Side-chain swaps in an antibody Fv against a helix-turn-helix regulator

The target is a helix-turn-helix transcriptional regulator from Eisenbergiella, or possibly one domain of it: MNKYHLCHTFKEITGATMLEYLNNVRLSKAHSLLMDTGYSMEEIARETGFSSSLNLSRVFKKAYGMAPTQFRKRKESMR

The starting Fv, numbered sequentially along each chain, is: VH: QVQLQQSGAELMKPGASVKISCKATGYTFTKYDIAWVKQRPGHGLEWIGEIDPSDGETNYNEKFKGKATFTADTSSNTAYMQLSSLTSEDSAVYYCARDNIMGLAFDYWGQGTTLTVSS VL: DIQMTQTTSSLSASLGDRVTISCRASQDIRNSLNWYQQKPDGTVKLLIYYANLLHSGVPSRFSGSGSGTDYSLTISNLEQEDIATYFCQQVSGLPFTFGGGTKLEIK

Backbone model:
């Protein structure tokens, strides 16, 4: 089974591409860093493997319904 | 079976406005952005901007602010781009594409809509 | 704006050949680089995303490589259906930008 077939089969079984799955794992780490640290969006992107803070923010919004900076601000206001 | 079906070719006069449609089928319309791309001979591909159909949020390339306006109708699964104050520089093929933000790519494209602006 | 440069605007090759199309970014885009194929009839398809990942349904003779500012698309065992124009795209920063395209002809 070549790598092309394996990637295609992954999509068929899980309903997601390998990058989509990886980005969901990266999001989980990003969420933890947002909650537990004062890291900047650039630092979080670097730490989690997102290619940029822009891509972190766009992917995060699709998953959580709001931007990471809004998410952190909401957490701080709930103190 | 993801498909983006665009409206047909348009022939317009300078100063007019036009609205190009992009009907999405085969996926949950609100889960992906719709991007718009311009192609003129000799100028390659230009990203015009995107709309998030779930909340109507838009991002425009600064070059096209004031020229292009995006809307999306979730009841018909259709995205629209309006181009205003047409000039000959607006003559191009226009594509809609699905932006798979989780996968960081425009993974499906419409067939293109040719716009000709002539006096 | 991040400028994407494809220095080769057109390329001729024979059936069965291996061809490489280059794309350079004006700054590090950290693999946020896609490759698209536009057929002569205007049909556009995604080939490669994230610099080297093959999109679903794309033949394995297509591959992507590179990092930082320098990226490449390789087509092995060239086929007639590969007559097209190939565009790179960066999605690292707004506005998203495309290379100028490389037209591939078979002769």

All structures and binding effects here, however plausible, are computed rather than measured.

The first design swaps heavy Asp52 to Tyr in CDR-H2, where the aspartate forms salt bridges with the target's Lys61 and Lys62. It underperforms the starting Fv in silico by a wide margin. No reliable binding pose emerges, probably because a bulky, neutral ring cannot replace a carboxylate between two lysines. The starting Fv remains the current lead.

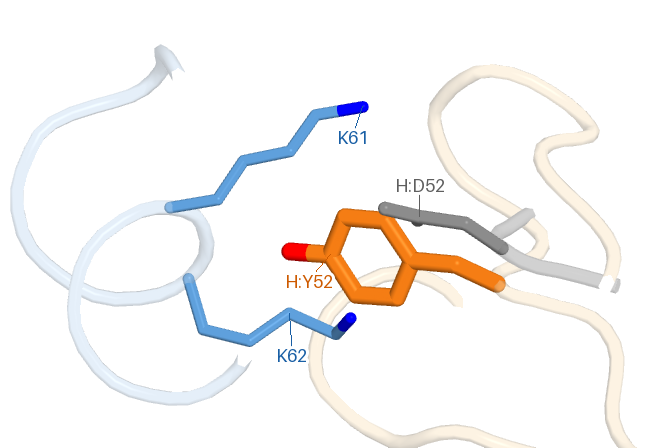
Heavy Asp52 to Tyr near the target's Lys61 and Lys62, with the old side chain gray, the new one orange and target residues blue. These views use one predicted model apiece and draw its polar contacts as dashes; the text follows the consensus of the predictions, so the two can differ.

Nearby, heavy Glu57 also pairs with the target's Lys61. Swapping Glu57 to Tyr is computed to be neutral, so the current lead stays. The ring rests against Lys61, and light Tyr49 picks up the target's Thr17. This salt bridge seems dispensable, perhaps because heavy Asp52 and Asp55 engage the same lysine.

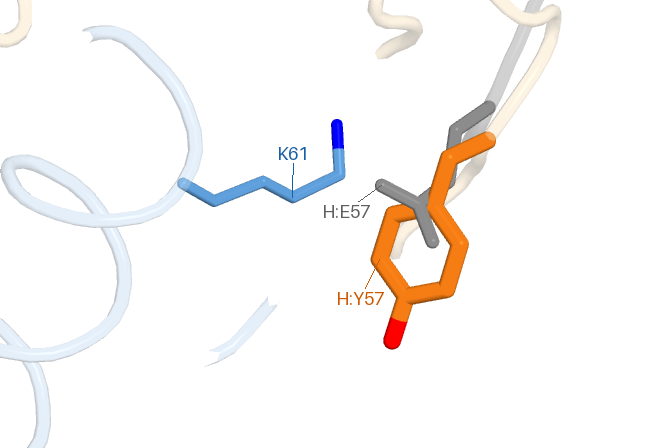
Heavy Glu57 to Tyr beside the target's Lys61.

In CDR-H3, heavy Gly103 only grazes the target's Leu19 and Glu20. The swap of Gly103 to Phe is computed to be unfavorable and is dropped. The complex cannot be modelled with confidence. There may be no room for a ring, or the loop may need glycine's flexibility.

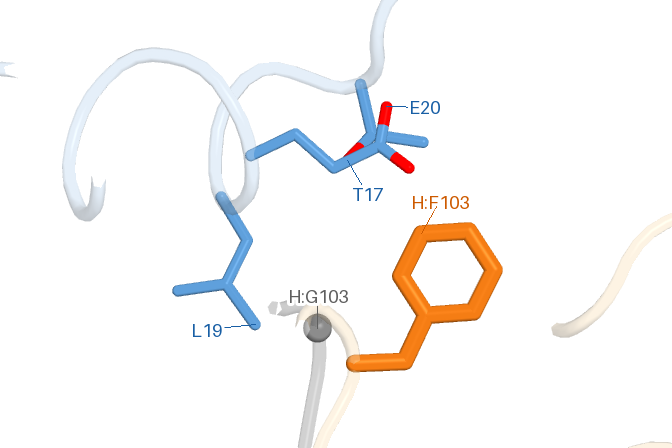
Heavy Gly103 to Phe with the target's Thr17, Leu19 and Glu20.

Next comes heavy Asp52 to Trp, again replacing the partner of the target's Lys61 and Lys62. This design falls far below the current lead in silico. As with tyrosine, no dependable pose is found, and added bulk with lost charge is the likely cause.

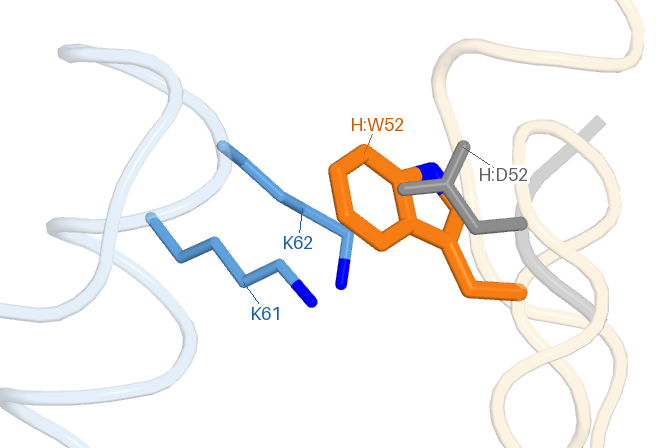
Heavy Asp52 to Trp near the target's Lys61 and Lys62.

Heavy Glu57 to Asp shortens one of the acids paired with the target's Lys61. Computed performance hardly moves, and the swap is not kept. The salt bridge survives, plausibly because lysine is flexible enough to reach either acid.

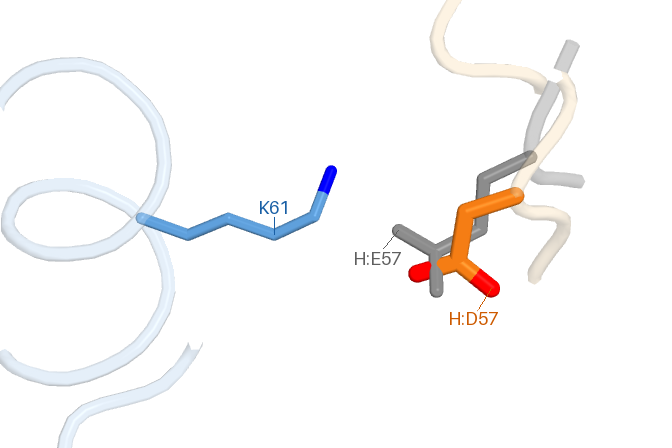
Heavy Glu57 to Asp beside the target's Lys61.

Heavy Ile101, in CDR-H3, lies against Arg58, Val59 and Lys62 on a target helix. With Ile101 to Val, the design outperforms the starting Fv in silico and becomes the current lead. Valine keeps all these partners, and light Tyr49 gains contact with the target's Thr17. A smaller branched hydrophobe may seat more easily, though the contacts alone do not explain the gain.

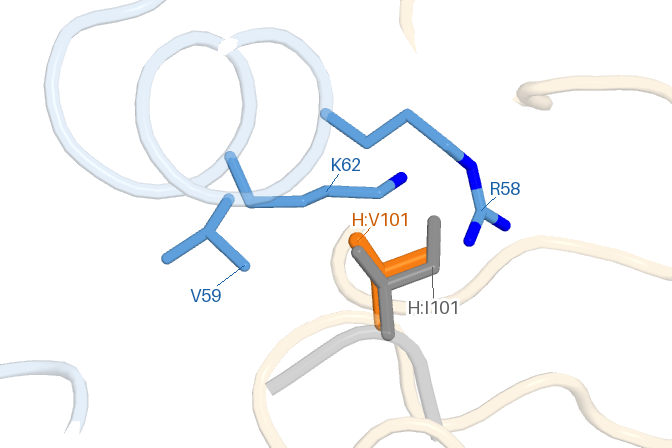
Heavy Ile101 to Val against the target's Arg58, Val59 and Lys62.

Heavy Glu50 to Gly removes a CDR-H2 side chain that forms a salt bridge with the target's Arg58. The design ties roughly with the current lead in silico and is set aside. Glycine makes no lasting contact, but heavy Asp99 also pairs with that arginine and may cover the loss.

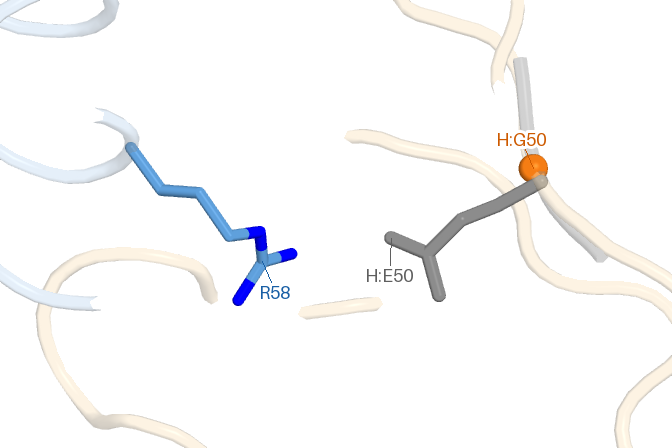
Heavy Glu50 to Gly near the target's Arg58.

Heavy Asp52 to Asn puts an amide of similar size in place of the acid bridging the target's Lys61 and Lys62. The swap is computed to be unfavorable and is discarded. Asparagine merely brushes Lys62. Since shape changes so little, the charge itself appears to matter, with the aromatics perhaps paying extra for their bulk.

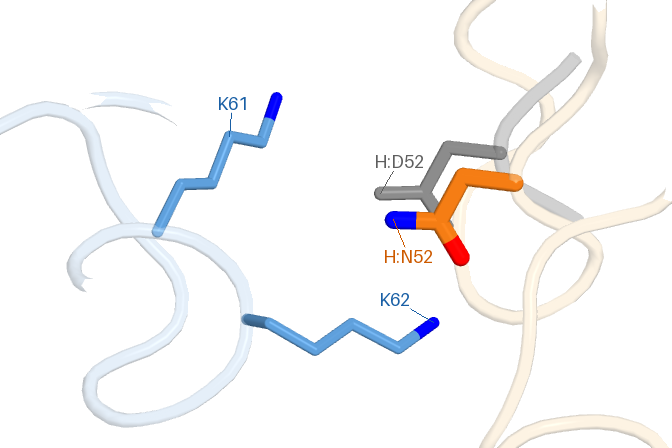
Heavy Asp52 to Asn near the target's Lys61 and Lys62.

Heavy Asp52 to Lys reverses the charge facing the target's Lys61 and Lys62. This design underperforms the current lead in silico. The Fv adopts a different pose, with the new lysine close to another positive residue, the target's Arg79. Repulsion from the lysine pair plausibly disfavors the original arrangement.

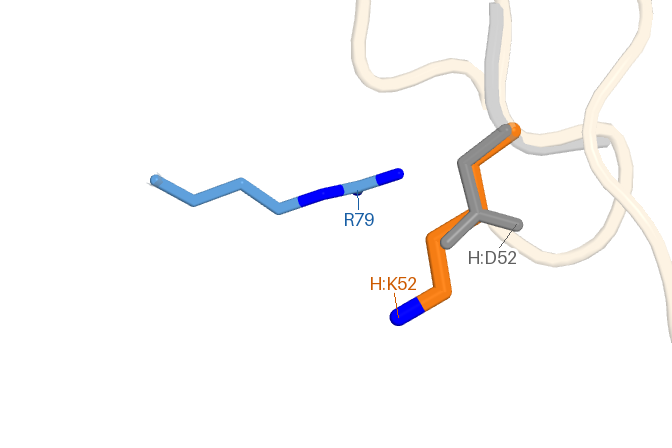
Heavy Asp52 to Lys near the target's Arg79, with the old binder laid onto the new pose.

In CDR-L3, light Phe96 leans on the target's Leu54 and Arg58. Swapping Phe96 to Thr is computed to be unfavorable, so phenylalanine stays. Threonine holds no consistent contact, and is probably too short to cover the leucine and the arginine's hydrocarbon stem as the ring does.

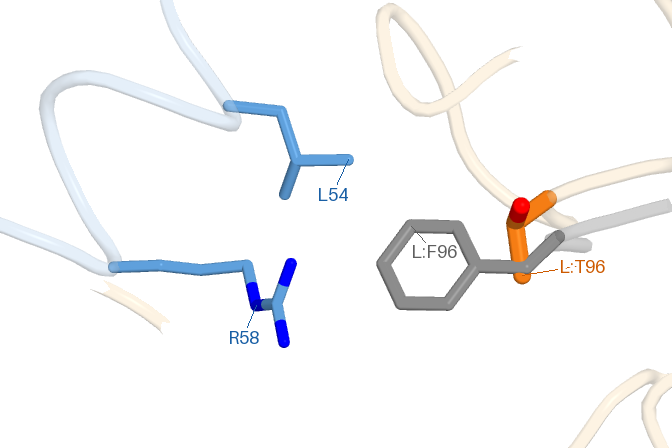
Light Phe96 to Thr near the target's Leu54 and Arg58.

Light Leu53, in CDR-L2, makes only glancing contact with the target's Cys7 and Leu19. Leu53 to Phe is computed to make little difference and is not carried forward. The ring reaches the target's Lys3 and Leu19, while light Asn52 gains a backbone hydrogen bond to Lys3 and light Ser60 meets the target's Tyr4. More contacts need not mean stronger predicted binding.

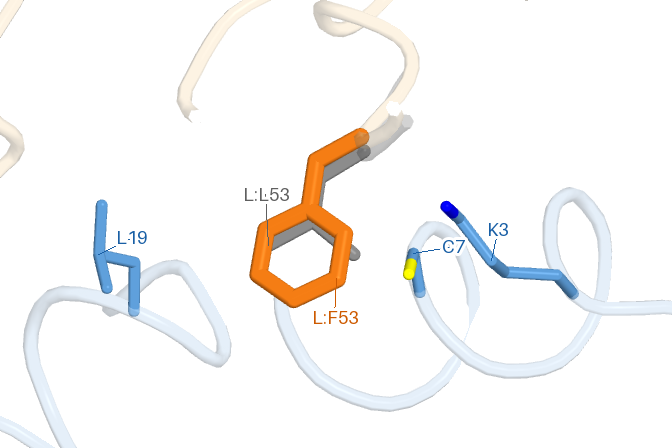
Light Leu53 to Phe with the target's Lys3, Cys7 and Leu19.

Light Ser92 in CDR-L3 uses its backbone to hydrogen-bond with Ser52 in a target loop. Ser92 to Leu is computed to be favorable and joins heavy Val101 in the current lead. The backbone bond persists, and leucine now covers the target's Ser51 and Ser52. The swap likely helps by adding close packing while preserving a bond that never used the serine hydroxyl.

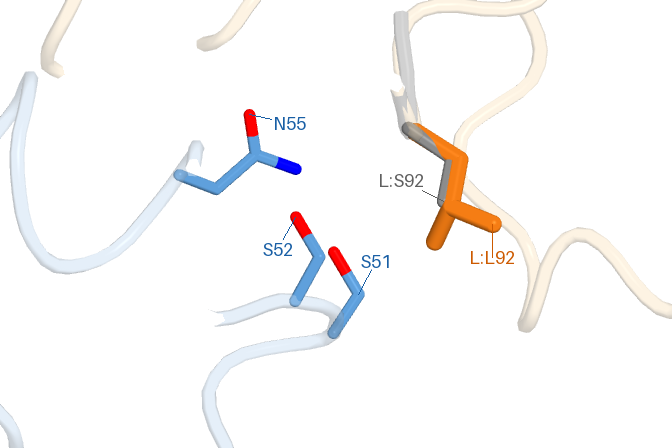
Light Ser92 to Leu with the target's Ser51, Ser52 and Asn55.

Facing the same loop from CDR-L1, light Ser32 hydrogen-bonds to the target's Ser51. The design with Ser32 to Pro outperforms the current lead in silico and takes its place. Proline trades that bond for packing against Ser51. Meanwhile, light Arg30 gains a backbone hydrogen bond to Ser51, light Tyr50 bonds to the target's Arg26, and heavy Met102 reaches the target's Lys62. Proline's rigidity may hold CDR-L1 in a shape that seats the whole Fv better.

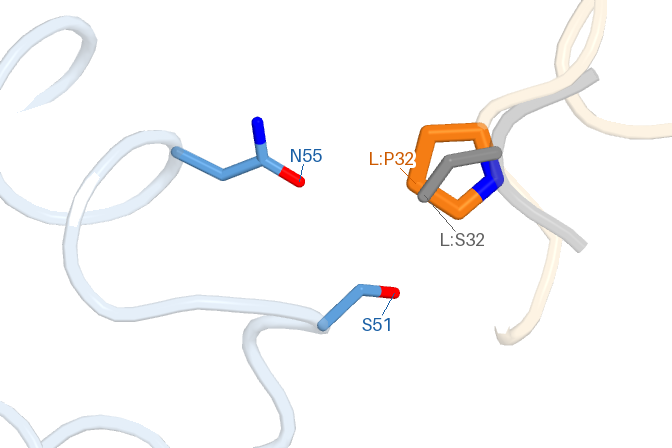
Light Ser32 to Pro near the target's Ser51 and Asn55.

Light Tyr50 in CDR-L2 now both touches the target's Leu19 and hydrogen-bonds to its Arg26. Tyr50 to Leu underperforms in silico, leaving the current lead unchanged. Leucine still meets Leu19 but has no hydroxyl for Arg26. Light Arg30 also loses its new backbone bond, and heavy Met102 shifts its packing from the target's Lys62 to Asn23. Tyrosine probably suits this spot by offering both a nonpolar face and a polar tip.

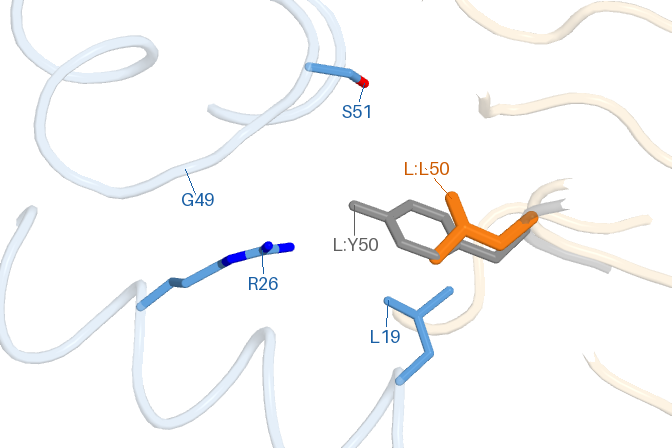
Light Tyr50 to Leu with the target's Leu19, Arg26, Gly49 and Ser51.

Heavy Val101 to Asp places an acid where valine nestles among the target's Arg58, Val59 and Lys62. The swap is computed to be strongly unfavorable and is rejected. No trustworthy pose results. Despite the positive neighbors, this position seems to meet Val59 and the nonpolar stems of the basic residues, where burying a charge would be costly.

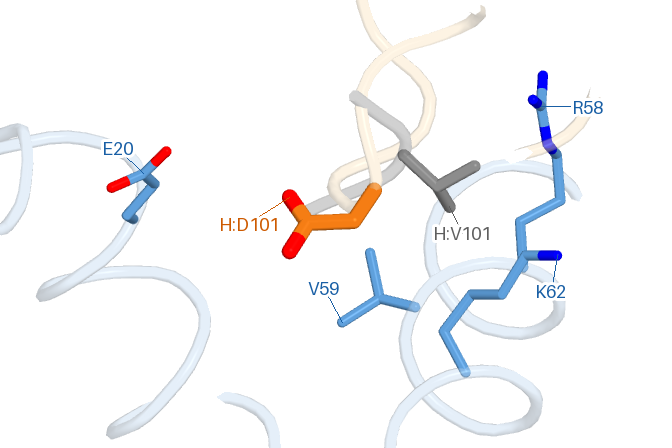
Heavy Val101 to Asp with the target's Glu20, Arg58, Val59 and Lys62.

One residue earlier, heavy Asn100 hydrogen-bonds to the target's Glu20. The design with Asn100 to Thr underperforms the current lead in silico and is not kept. Threonine scarcely reaches Glu20, and heavy Val101 loses contact with the target's Val59. The longer amide may both supply the bond and help position CDR-H3.

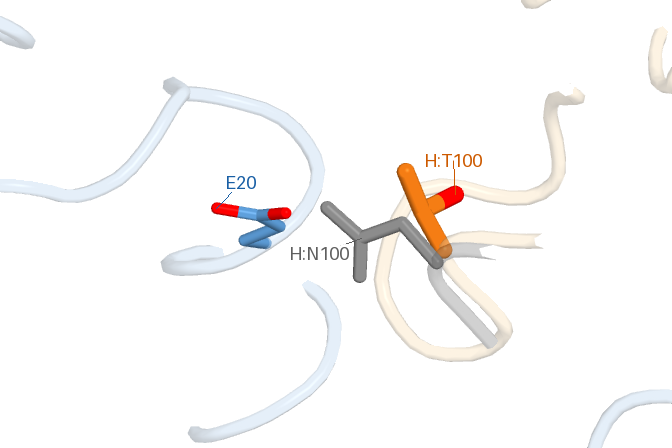
Heavy Asn100 to Thr beside the target's Glu20.

The best design overall combines heavy Ile101 to Val, light Ser92 to Leu and light Ser32 to Pro. It far outperforms the starting Fv in silico, and its interface is predicted with confidence.

Its sequence is: VH: QVQLQQSGAELMKPGASVKISCKATGYTFTKYDIAWVKQRPGHGLEWIGEIDPSDGETNYNEKFKGKATFTADTSSNTAYMQLSSLTSEDSAVYYCARDNVMGLAFDYWGQGTTLTVSS VL: DIQMTQTTSSLSASLGDRVTISCRASQDIRNPLNWYQQKPDGTVKLLIYYANLLHSGVPSRFSGSGSGTDYSLTISNLEQEDIATYFCQQVLGLPFTFGGGTKLEIK

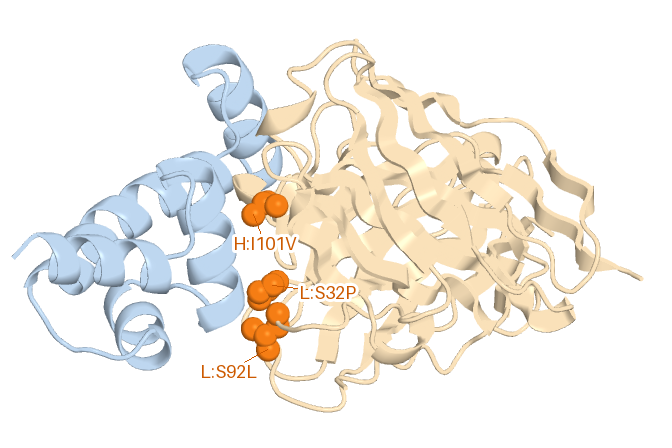
The final complex, with the target pale blue, the binder pale orange and side chains that differ from the start as orange spheres.

Against this target, the predictions favor an acidic heavy-chain surface facing Arg58, Lys61 and Lys62. Heavy Asp52 matters most among the acids tested, while heavy Glu50 and Glu57 each tolerate replacement. Heavy Asp33, Asp55 and Asp99 also form modelled salt bridges but are not tested. Beside this charged patch, the favored residues are a compact hydrophobe at heavy 101, asparagine at heavy 100 for the target's Glu20, and glycine at heavy 103.

On the light chain, the predictions favor Pro32 and Leu92 against the target's Ser51 and Ser52 loop, Tyr50 spanning its Leu19 and Arg26, and Phe96 over its Leu54 and Arg58. They disfavor removing or reversing the charge at heavy 52, putting an acid at heavy 101, crowding heavy 103, and shrinking the aromatic side chains at light 50 and 96.